Fitting a minibinder to a bacterial pterin dehydratase

A site made of exposed hydrophobic side chains, an open strand edge and a histidine-rich stretch of loops poses a mixed chemical problem. Nonpolar groups need a partner of complementary shape, whereas backbone amides and histidines need hydrogen bonds to replace those they make with water. The target here, a putative bacterial pterin-4-alpha-carbinolamine dehydratase, presented such a site to a 67-residue minibinder. All structures and binding outcomes described below were predicted by computation, and none was measured.

Target sequence: MTITATELTQRHCRPCEGGVPALSAAEVRERLRAVPQWRLTDDGKRIRREWRVKDFATALDFFARVGQVAEAEDHHPDLHLTGYRNVAIELSTHAVGGLTENDFILAAKIDQLPVELKK

Starting binder sequence: ELVITWKEFNKVRKAFNEALAKEPDAKSLTKSERAKRFADFFVRYFSPFAKDEKNNPGMSLTIVGKQ

Computed backbone of the complex, before any changes:
Amino acid sequence: MTITATELTQRHCRPCEGGVPALSAAEVRERLRAVPQWRLTDDGKRIRREWRVKDFATALDFFARVGQVAEAEDHHPDLHLTGYRNVAIELSTHAVGGLTENDFILAAKIDQLPVELKK
Amino acid sequence: ELVITWKEFNKVRKAFNEALAKEPDAKSLTKSERAKRFADFFVRYFSPFAKDEKNNPGMSLTIVGKQ
């Protein structure tokens, strides 16, 4: 069965205890199909999506909404704002040194947030 | 470049909401108007020289995830 974005958004992040392995490359590839706007970073340890949003106020409002999801799931991404409206979000699970189901759950939930894009 | 934690970002958000609640027009603002006011508040909050700081189209911000 292929994991879908809808299934991911219905799940909740679980605490990662020490010794739990990161997802395998095959498991990562499978989950990326559910979040096709996210890409694996060159080191294979993170997933990243970029947006060009309407303006600075939009970017900060988007960050606030991402923050609400992150707090509800107790899993927090790195957020980057450059050029006042270029947004990048990166997800990883530090405790395992790579990616877990939590990163994909959060990616799918972030994809649901409304955000006004430039053009 | 401004680098903050999620705790610091949430602190600014809370401070903004408290300050906005004192304004007589707070409940009549659209989401867009509220977002613009937050952006202005955010810049002033993190720039001790906000009155000396002008256009910064290259402004960058990083919020670091806690693990």
């Amino acid at each position: 069965m292929t994991i879908t974005a809808t299934e991911l958004t219905q799940r909740h992040c679980r605490p990662c205890e020490g010794g739990v392995p990161a997802l395998s490359a095959a498991e990562v590839r499978e989950r990326l199909r559910a979040v096709p706007q996210w890409r694996l970073t060159d080191d294979g340890k993170r997933i990243r999506r970029e947006w060009r949003v309407k303006d600075f106020a939009t970017a900060l409002d988007f960050f606030a909404r991402v923050g609400q999801v992150a707090e509800a799931e107790d899993h927090h991404p790195d957020l980057h704002l450059t050029g006042y409206r270029n947004v990048a979000i990166e997800l990883s699970t530090h405790a395992v040194g790579g990616l877990t189901e939590n990163d994909f759950i959060l990616a799918a939930k972030i994809d649901q947030l409304p955000v006004e894009l430039k053009k | 470049e401004l680098v903050i934690t999620w705790k610091e970002f949430n602190k600014v958000r809370k401070a903004f909401n408290e300050a906005l609640a004192k304004e007589p027009d707070a409940k009549s603002l659209t989401k867009s108007e509220r977002a613009k006011r937050f952006a202005d508040f955010f810049v002033r909050y993190f720039s001790p020289f906000a009155k000396d700081e002008k256009n910064n189209p290259g402004m960058s911000l990083t919020i670091v995830g806690k693990q």

In the starting model, the binder's two helices lay against target Phe56, Leu60, Phe63 and their neighbors, while its second strand paired with the target backbone from Pro77 to Leu81. Each step introduced mutations into the parent sequence, meaning the best binder found up to that point. Mutations always refer to the binder.

The first step, Asn17Asp, scored level with the parent sequence and was not kept. Neither side chain at this first-helix position made a lasting contact with the target, so the added negative charge probably had little to act on.

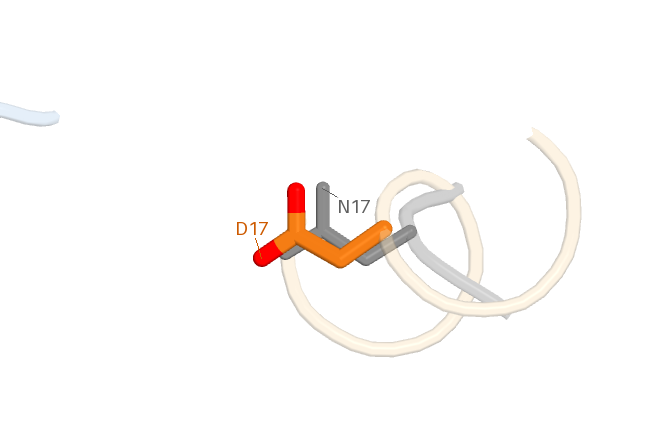
Asn17Asp, with no target residue near enough to draw; close-ups show the old side chain in gray, the new one in orange and any target residues in blue. Throughout, dashed lines are the polar contacts of just the one model drawn; a bond that most other predictions lack is treated as absent in the text.

Lys36Arg left the prediction essentially unchanged and was set aside. Both cationic side chains, projecting from the second helix, only grazed target Ala57. Binder Gln67 shifted from target His94 to His75 without evident benefit.

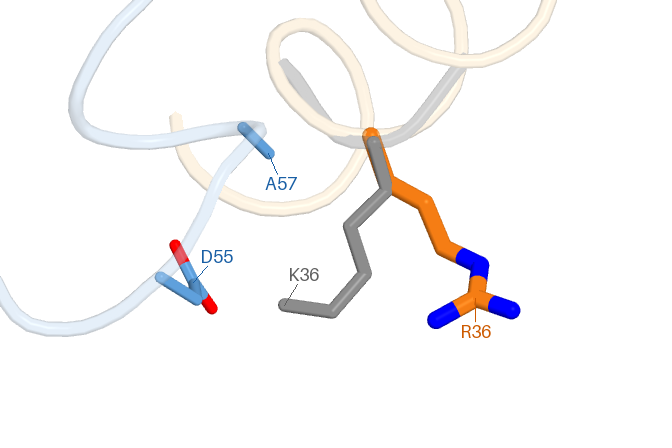
Lys36Arg beside target Asp55 and Ala57.

Lys66Tyr came out ahead in the prediction and entered the parent sequence. In the binder's C-terminal loop, lysine had hardly reached target His76. Tyrosine rested against that histidine and hydrogen-bonded to it, and their backbones formed a hydrogen bond as well. An aromatic ring with a polar tip plausibly suited this histidine-rich region better than a flexible cation did.

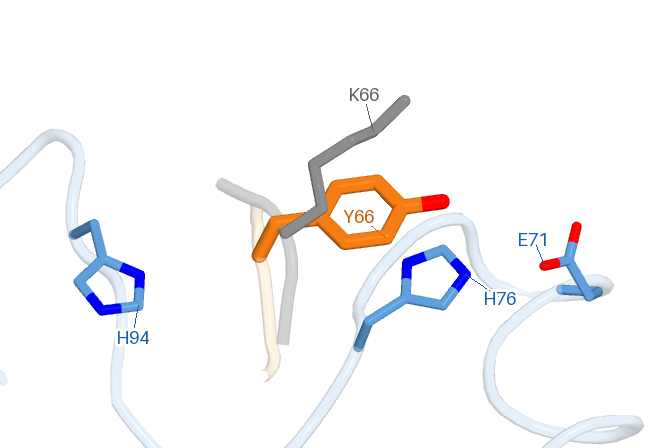
Lys66Tyr among target Glu71, His76 and His94.

Lys36Leu + Leu61Met + Thr62Ser scored below the parent sequence and was discarded. Binder position 36 remained peripheral, and Met61 preserved the strand pairing with target Leu81. Ser62 kept the hydrogen bond to target His80 but, lacking threonine's methyl group, no longer lay against it. Farther along, binder Gly65 and Tyr66 lost backbone bonds to target Pro77 and His76, respectively. The strand's end may have loosened, although no single mutation could be blamed.

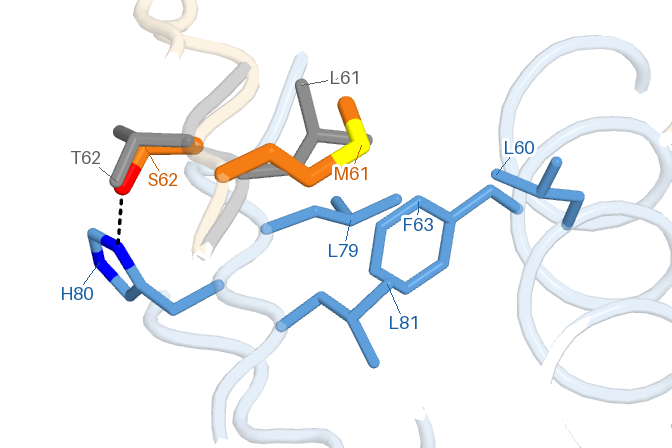
Leu61Met + Thr62Ser with target Phe63, Leu79, His80 and Leu81.

The calculation strongly disfavored Phe9Val, and phenylalanine stayed. Its ring had extended from the first helix onto target Phe63 and Ala64; with valine, the binder could not be placed reliably on the target. A short, branched side chain probably could not fill the space between the helices of the two proteins.

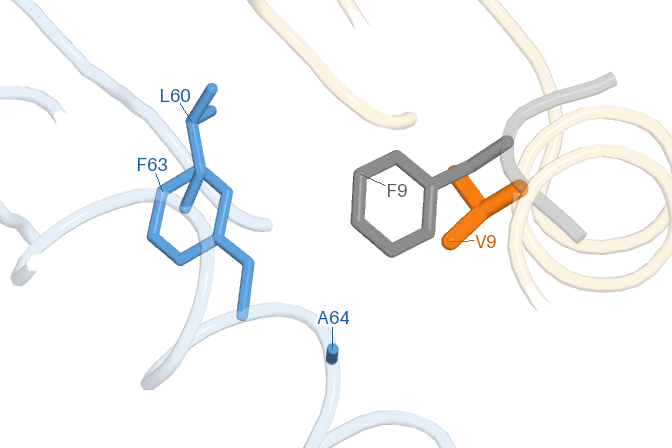
Phe9Val opposite target Leu60, Phe63 and Ala64.

Arg13Gln + Phe38Val + Val43Ile fell far behind in the prediction and was rejected. Binder Gln13 still met target Ala64, and binder Ile43 still met target Phe56. On the second helix, however, Val38 lost the contact that phenylalanine had made with target Leu60. Uncovering that leucine was the likeliest cause, though the mutation was not tested alone.

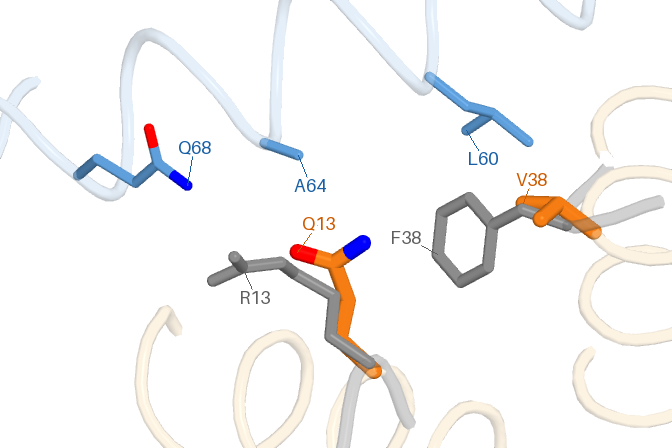
Arg13Gln + Phe38Val with target Leu60, Ala64 and Gln68.

Phe9Ile + Gly65Glu scored far below the parent sequence and was dropped. No dependable model of the complex emerged. In the parent, binder Phe9 had covered target Phe63 and Ala64, and the backbone of binder Gly65 had bonded to target Pro77 and Asp78. Removing the ring or placing a carboxylate near that aspartate could each have been harmful.

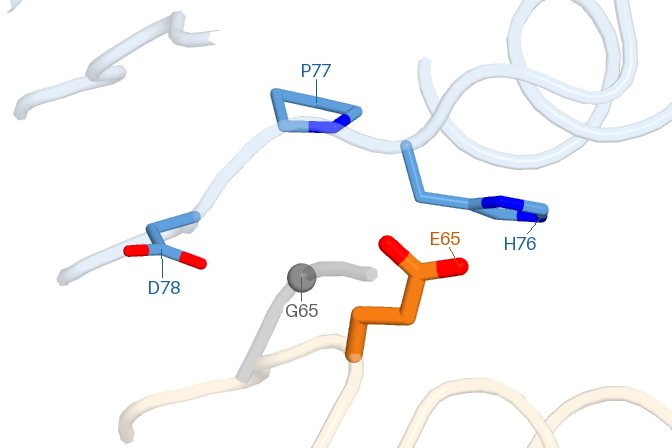
Gly65Glu near target His76, Pro77 and Asp78.

Phe9Ile alone was heavily disfavored by the calculation and was not retained. Again the binder found no reliable placement, so this mutation sufficed for a loss like the preceding one, leaving the effect of Gly65Glu unknown. Because isoleucine and valine are both hydrophobic, the patch at target Phe63 and Ala64 appeared to require the ring's size or shape too.

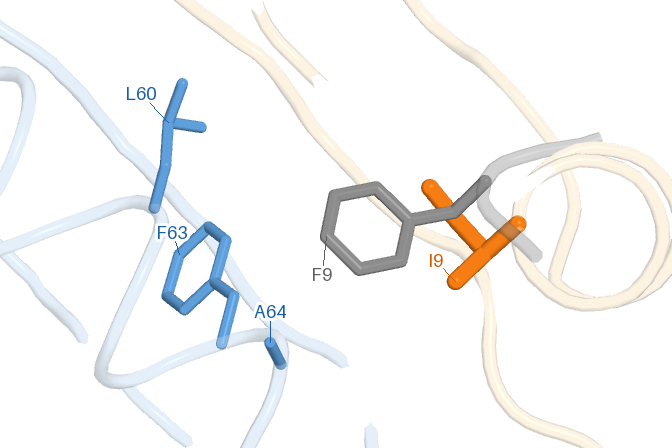
Phe9Ile facing target Leu60, Phe63 and Ala64.

Ala39Leu + Gly58Asp + Val64Ser came out far behind in the prediction, and the parent sequence stood. Binder Leu39 reached target Leu60 in addition to Phe56 and Ala57, while binder positions 58 and 64 contributed little contact before or after. Despite some new contacts elsewhere, binder Val43 came off target Phe56, and binder Tyr66 left target His76 for His94. The larger leucine may have displaced the second helix, but the other mutations could also have disturbed the binder's loop and strand.

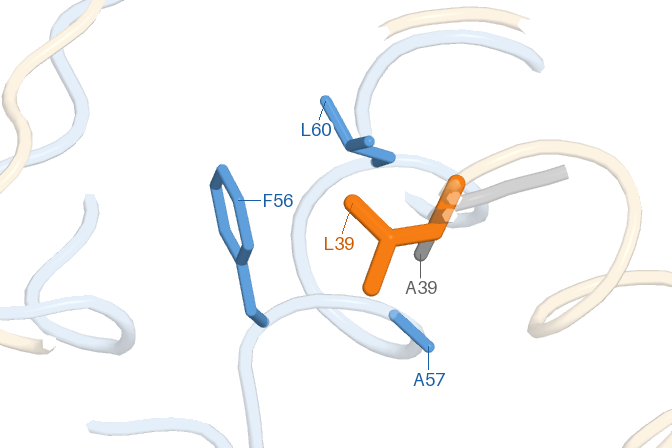
Ala39Leu with target Phe56, Ala57 and Leu60.

Ala50Phe + Gln67Asn was favored by the calculation, and both mutations were carried forward. Binder Phe50 reached from a loop to target Phe56, where alanine had made no lasting contact. At the binder's C terminus, glutamine had only skimmed the target loops. The shorter Asn67 nestled against target His75 and His76, hydrogen-bonding to His75 and to the backbones of His76, Ser92, His94 and Ala95. These gains apparently outweighed the loss of backbone bonds from binder Gly65 and Tyr66, although each mutation's share remained uncertain.

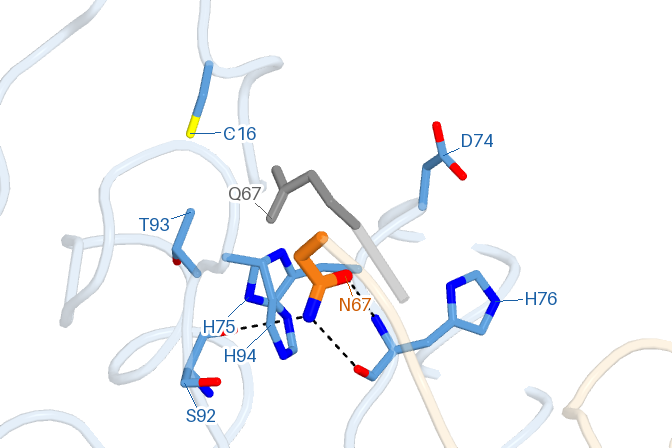
Gln67Asn among target Asp74, His75, His76, Ser92, Thr93 and His94.

Leu29Phe made no appreciable difference to the prediction and was left out. This binder loop position had no persistent target contact with either residue, and a new contact between binder Asn55 and target Tyr84 brought no evident advantage.

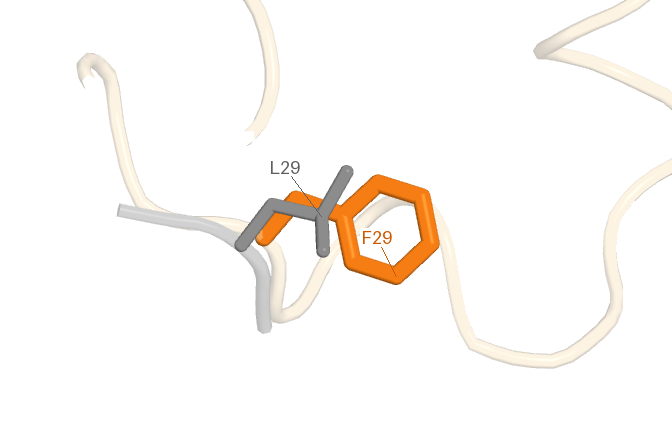
Leu29Phe, with no target residue close enough to be shown.

Phe50Ser + Tyr66Lys + Asn67Gln scored below the parent sequence and was not adopted. Binder Ser50 lost the contact with target Phe56, Lys66 gave up the packing that tyrosine by then made on target His94, and Gln67 lost the terminal hydrogen bonds. The result supported the value of these binder positions as a group without separating them.

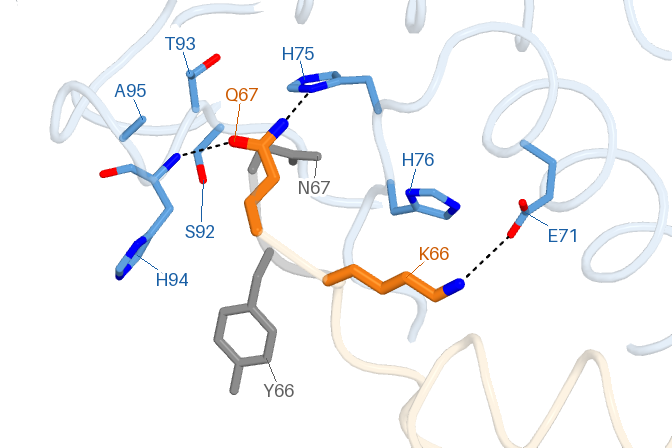
Tyr66Lys + Asn67Gln near target His75, His76, Ser92, His94 and Ala95.

Thr62Met came out about even in the prediction, so threonine remained. Methionine exchanged a hydrogen bond to target His80 for packing against target Asp78 and His80. At this strand position, the two kinds of interaction seemed roughly interchangeable.

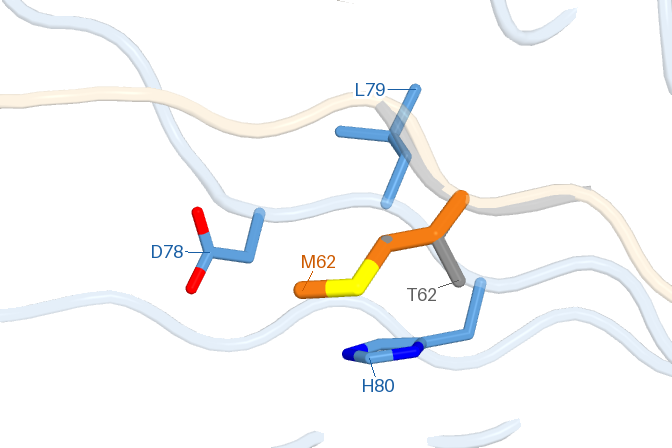
Thr62Met alongside target Asp78, Leu79 and His80.

Ala35Val + Pro57Ala + Ile63Lys was strongly disfavored by the calculation and was discarded. No trustworthy complex was obtained, leaving only the old contacts as a guide. Binder Ile63 had lain against target Phe63 and Leu79, a nonpolar setting where burying lysine's charge would be expected to be costly. Valine might also have crowded target Ala57 and Asp61, and removing proline might have loosened the binder loop bonded to target Gly83.

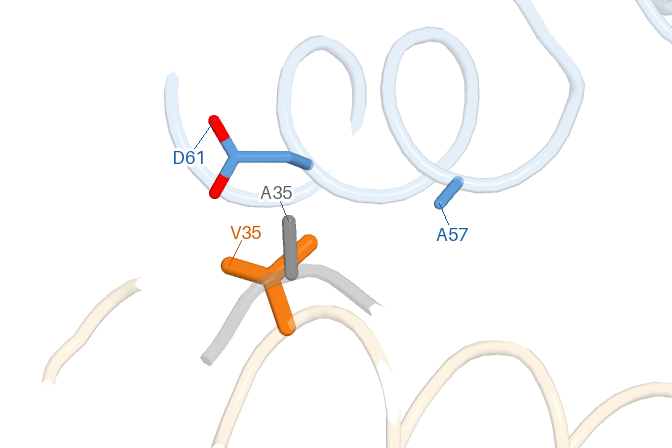
Ala35Val next to target Ala57 and Asp61.

Met59Ala + Tyr66Lys + Asn67Gln came out behind in the prediction and was not kept. Binder Met59 had spanned target Phe56, Leu81 and Tyr84 and made a backbone bond to Gly83, whereas alanine merely brushed that region. The binder's terminal residues again lost their hold on the histidine loops. Either loss could have contributed, and new contacts elsewhere evidently did not compensate.

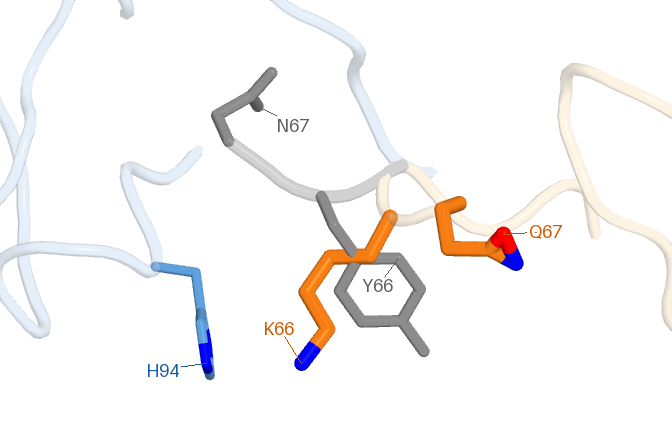
Tyr66Lys + Asn67Gln near target His94, with the old binder superimposed on the new pose.

Phe9Met + Ile63Leu + Val64Tyr scored far below the parent sequence and was rejected. On the binder strand, Leu63 preserved isoleucine's contacts and Tyr64 gained packing on target Asp78. Binder Met9, however, scarcely reached target Phe63 and no longer covered Ala64. Given the valine and isoleucine results, the missing ring at position 9 was the most plausible explanation.

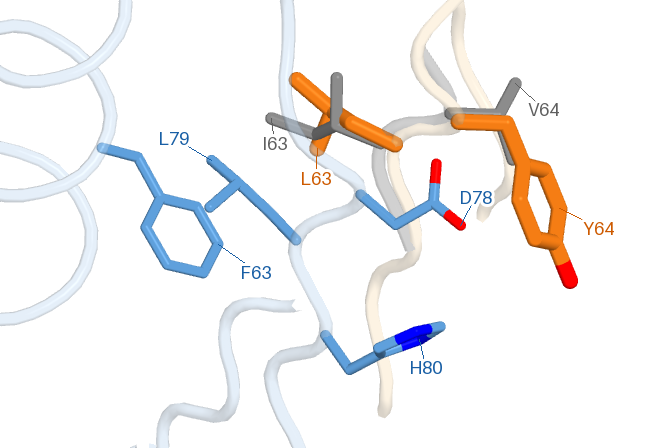
Ile63Leu + Val64Tyr with target Phe63, Asp78, Leu79 and His80.

The calculation neither favored nor disfavored Trp6Met + Phe38Trp, and the parent sequence was retained. Binder Met6 still met target His76, Pro77 and Leu79, but lost tryptophan's contacts with target Val66 and Gly67 and its hydrogen bond to the Pro77 backbone. Binder Trp38 stayed against target Leu60 and added a hydrogen bond to its backbone. A loss and a gain may have cancelled, or both may have been small.

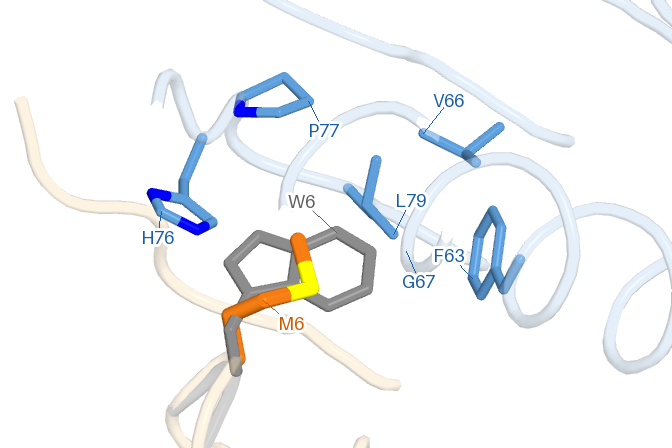
Trp6Met among target Val66, Gly67, His76, Pro77 and Leu79.

Asn10Leu + Lys31Arg + Phe38Trp scored above the parent sequence, and all three mutations were adopted. Binder Leu10 replaced a hydrogen bond to target Glu71 with packing against it. Binder Arg31 settled against target Arg65 despite their like charges, as flat guanidinium groups sometimes do. Binder Trp38 again bonded to the backbone of target Leu60, this time with binder Trp6 intact. An indole can donate a hydrogen bond while covering nonpolar surface, which offered a reasonable explanation, but its contribution was not isolated.

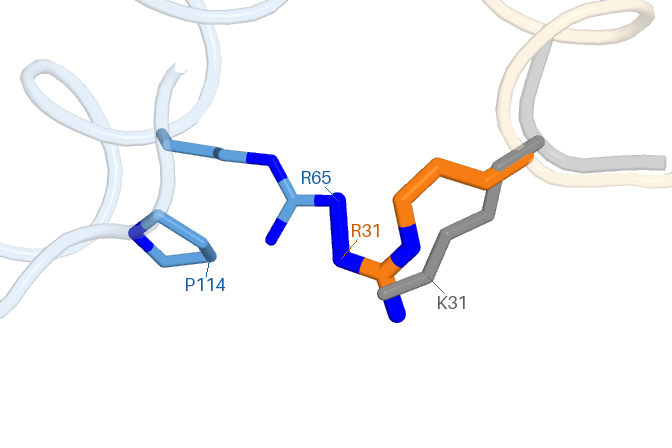
Lys31Arg with target Arg65 and Pro114.

The best design overall therefore carried Asn10Leu + Lys31Arg + Phe38Trp + Ala50Phe + Lys66Tyr + Gln67Asn. It came out far ahead of the starting binder in the prediction, with a confidently modelled interface.

Final binder sequence: ELVITWKEFLKVRKAFNEALAKEPDAKSLTRSERAKRWADFFVRYFSPFFKDEKNNPGMSLTIVGYN

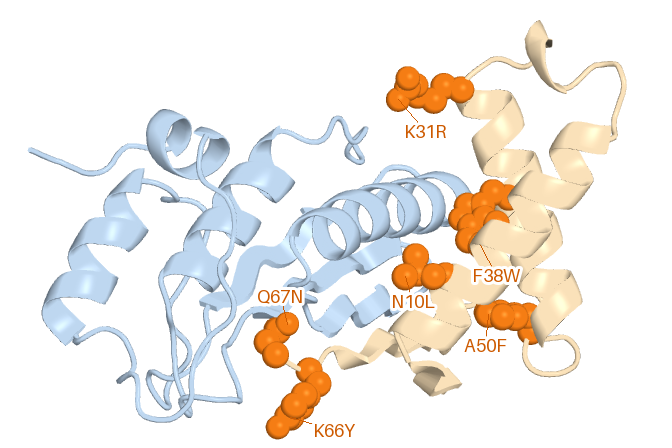
The whole final complex, with the target in pale blue, the binder in pale orange and the side chains that differ from the start as orange spheres.

Taken together, the predictions favored a binder that covered the target's helical face with aromatic rings. The clearest preference was for binder Phe9 against target Phe63 and Ala64. With less direct evidence, they favored a large ring at binder position 38 over target Leu60, and binder Phe50 and Met59 around target Phe56. Binder Trp6 bridged the target's helix, loop and strand, though methionine was tolerated there alongside Trp38.

Along the target's strand edge, the favored designs kept backbone pairing and hydrophobic side chains at binder positions 61 and 63, with threonine or methionine between them meeting target His80. At the histidine loops, the predictions favored binder Tyr66 and, as part of a pair of mutations, the short, hydrogen-bonding Asn67. They argued most firmly against an aliphatic residue at binder position 9. Combined mutations also gave reason to avoid shrinking binder positions 38, 50 or 59, enlarging the alanines at 35 and 39, or placing a charge at 63.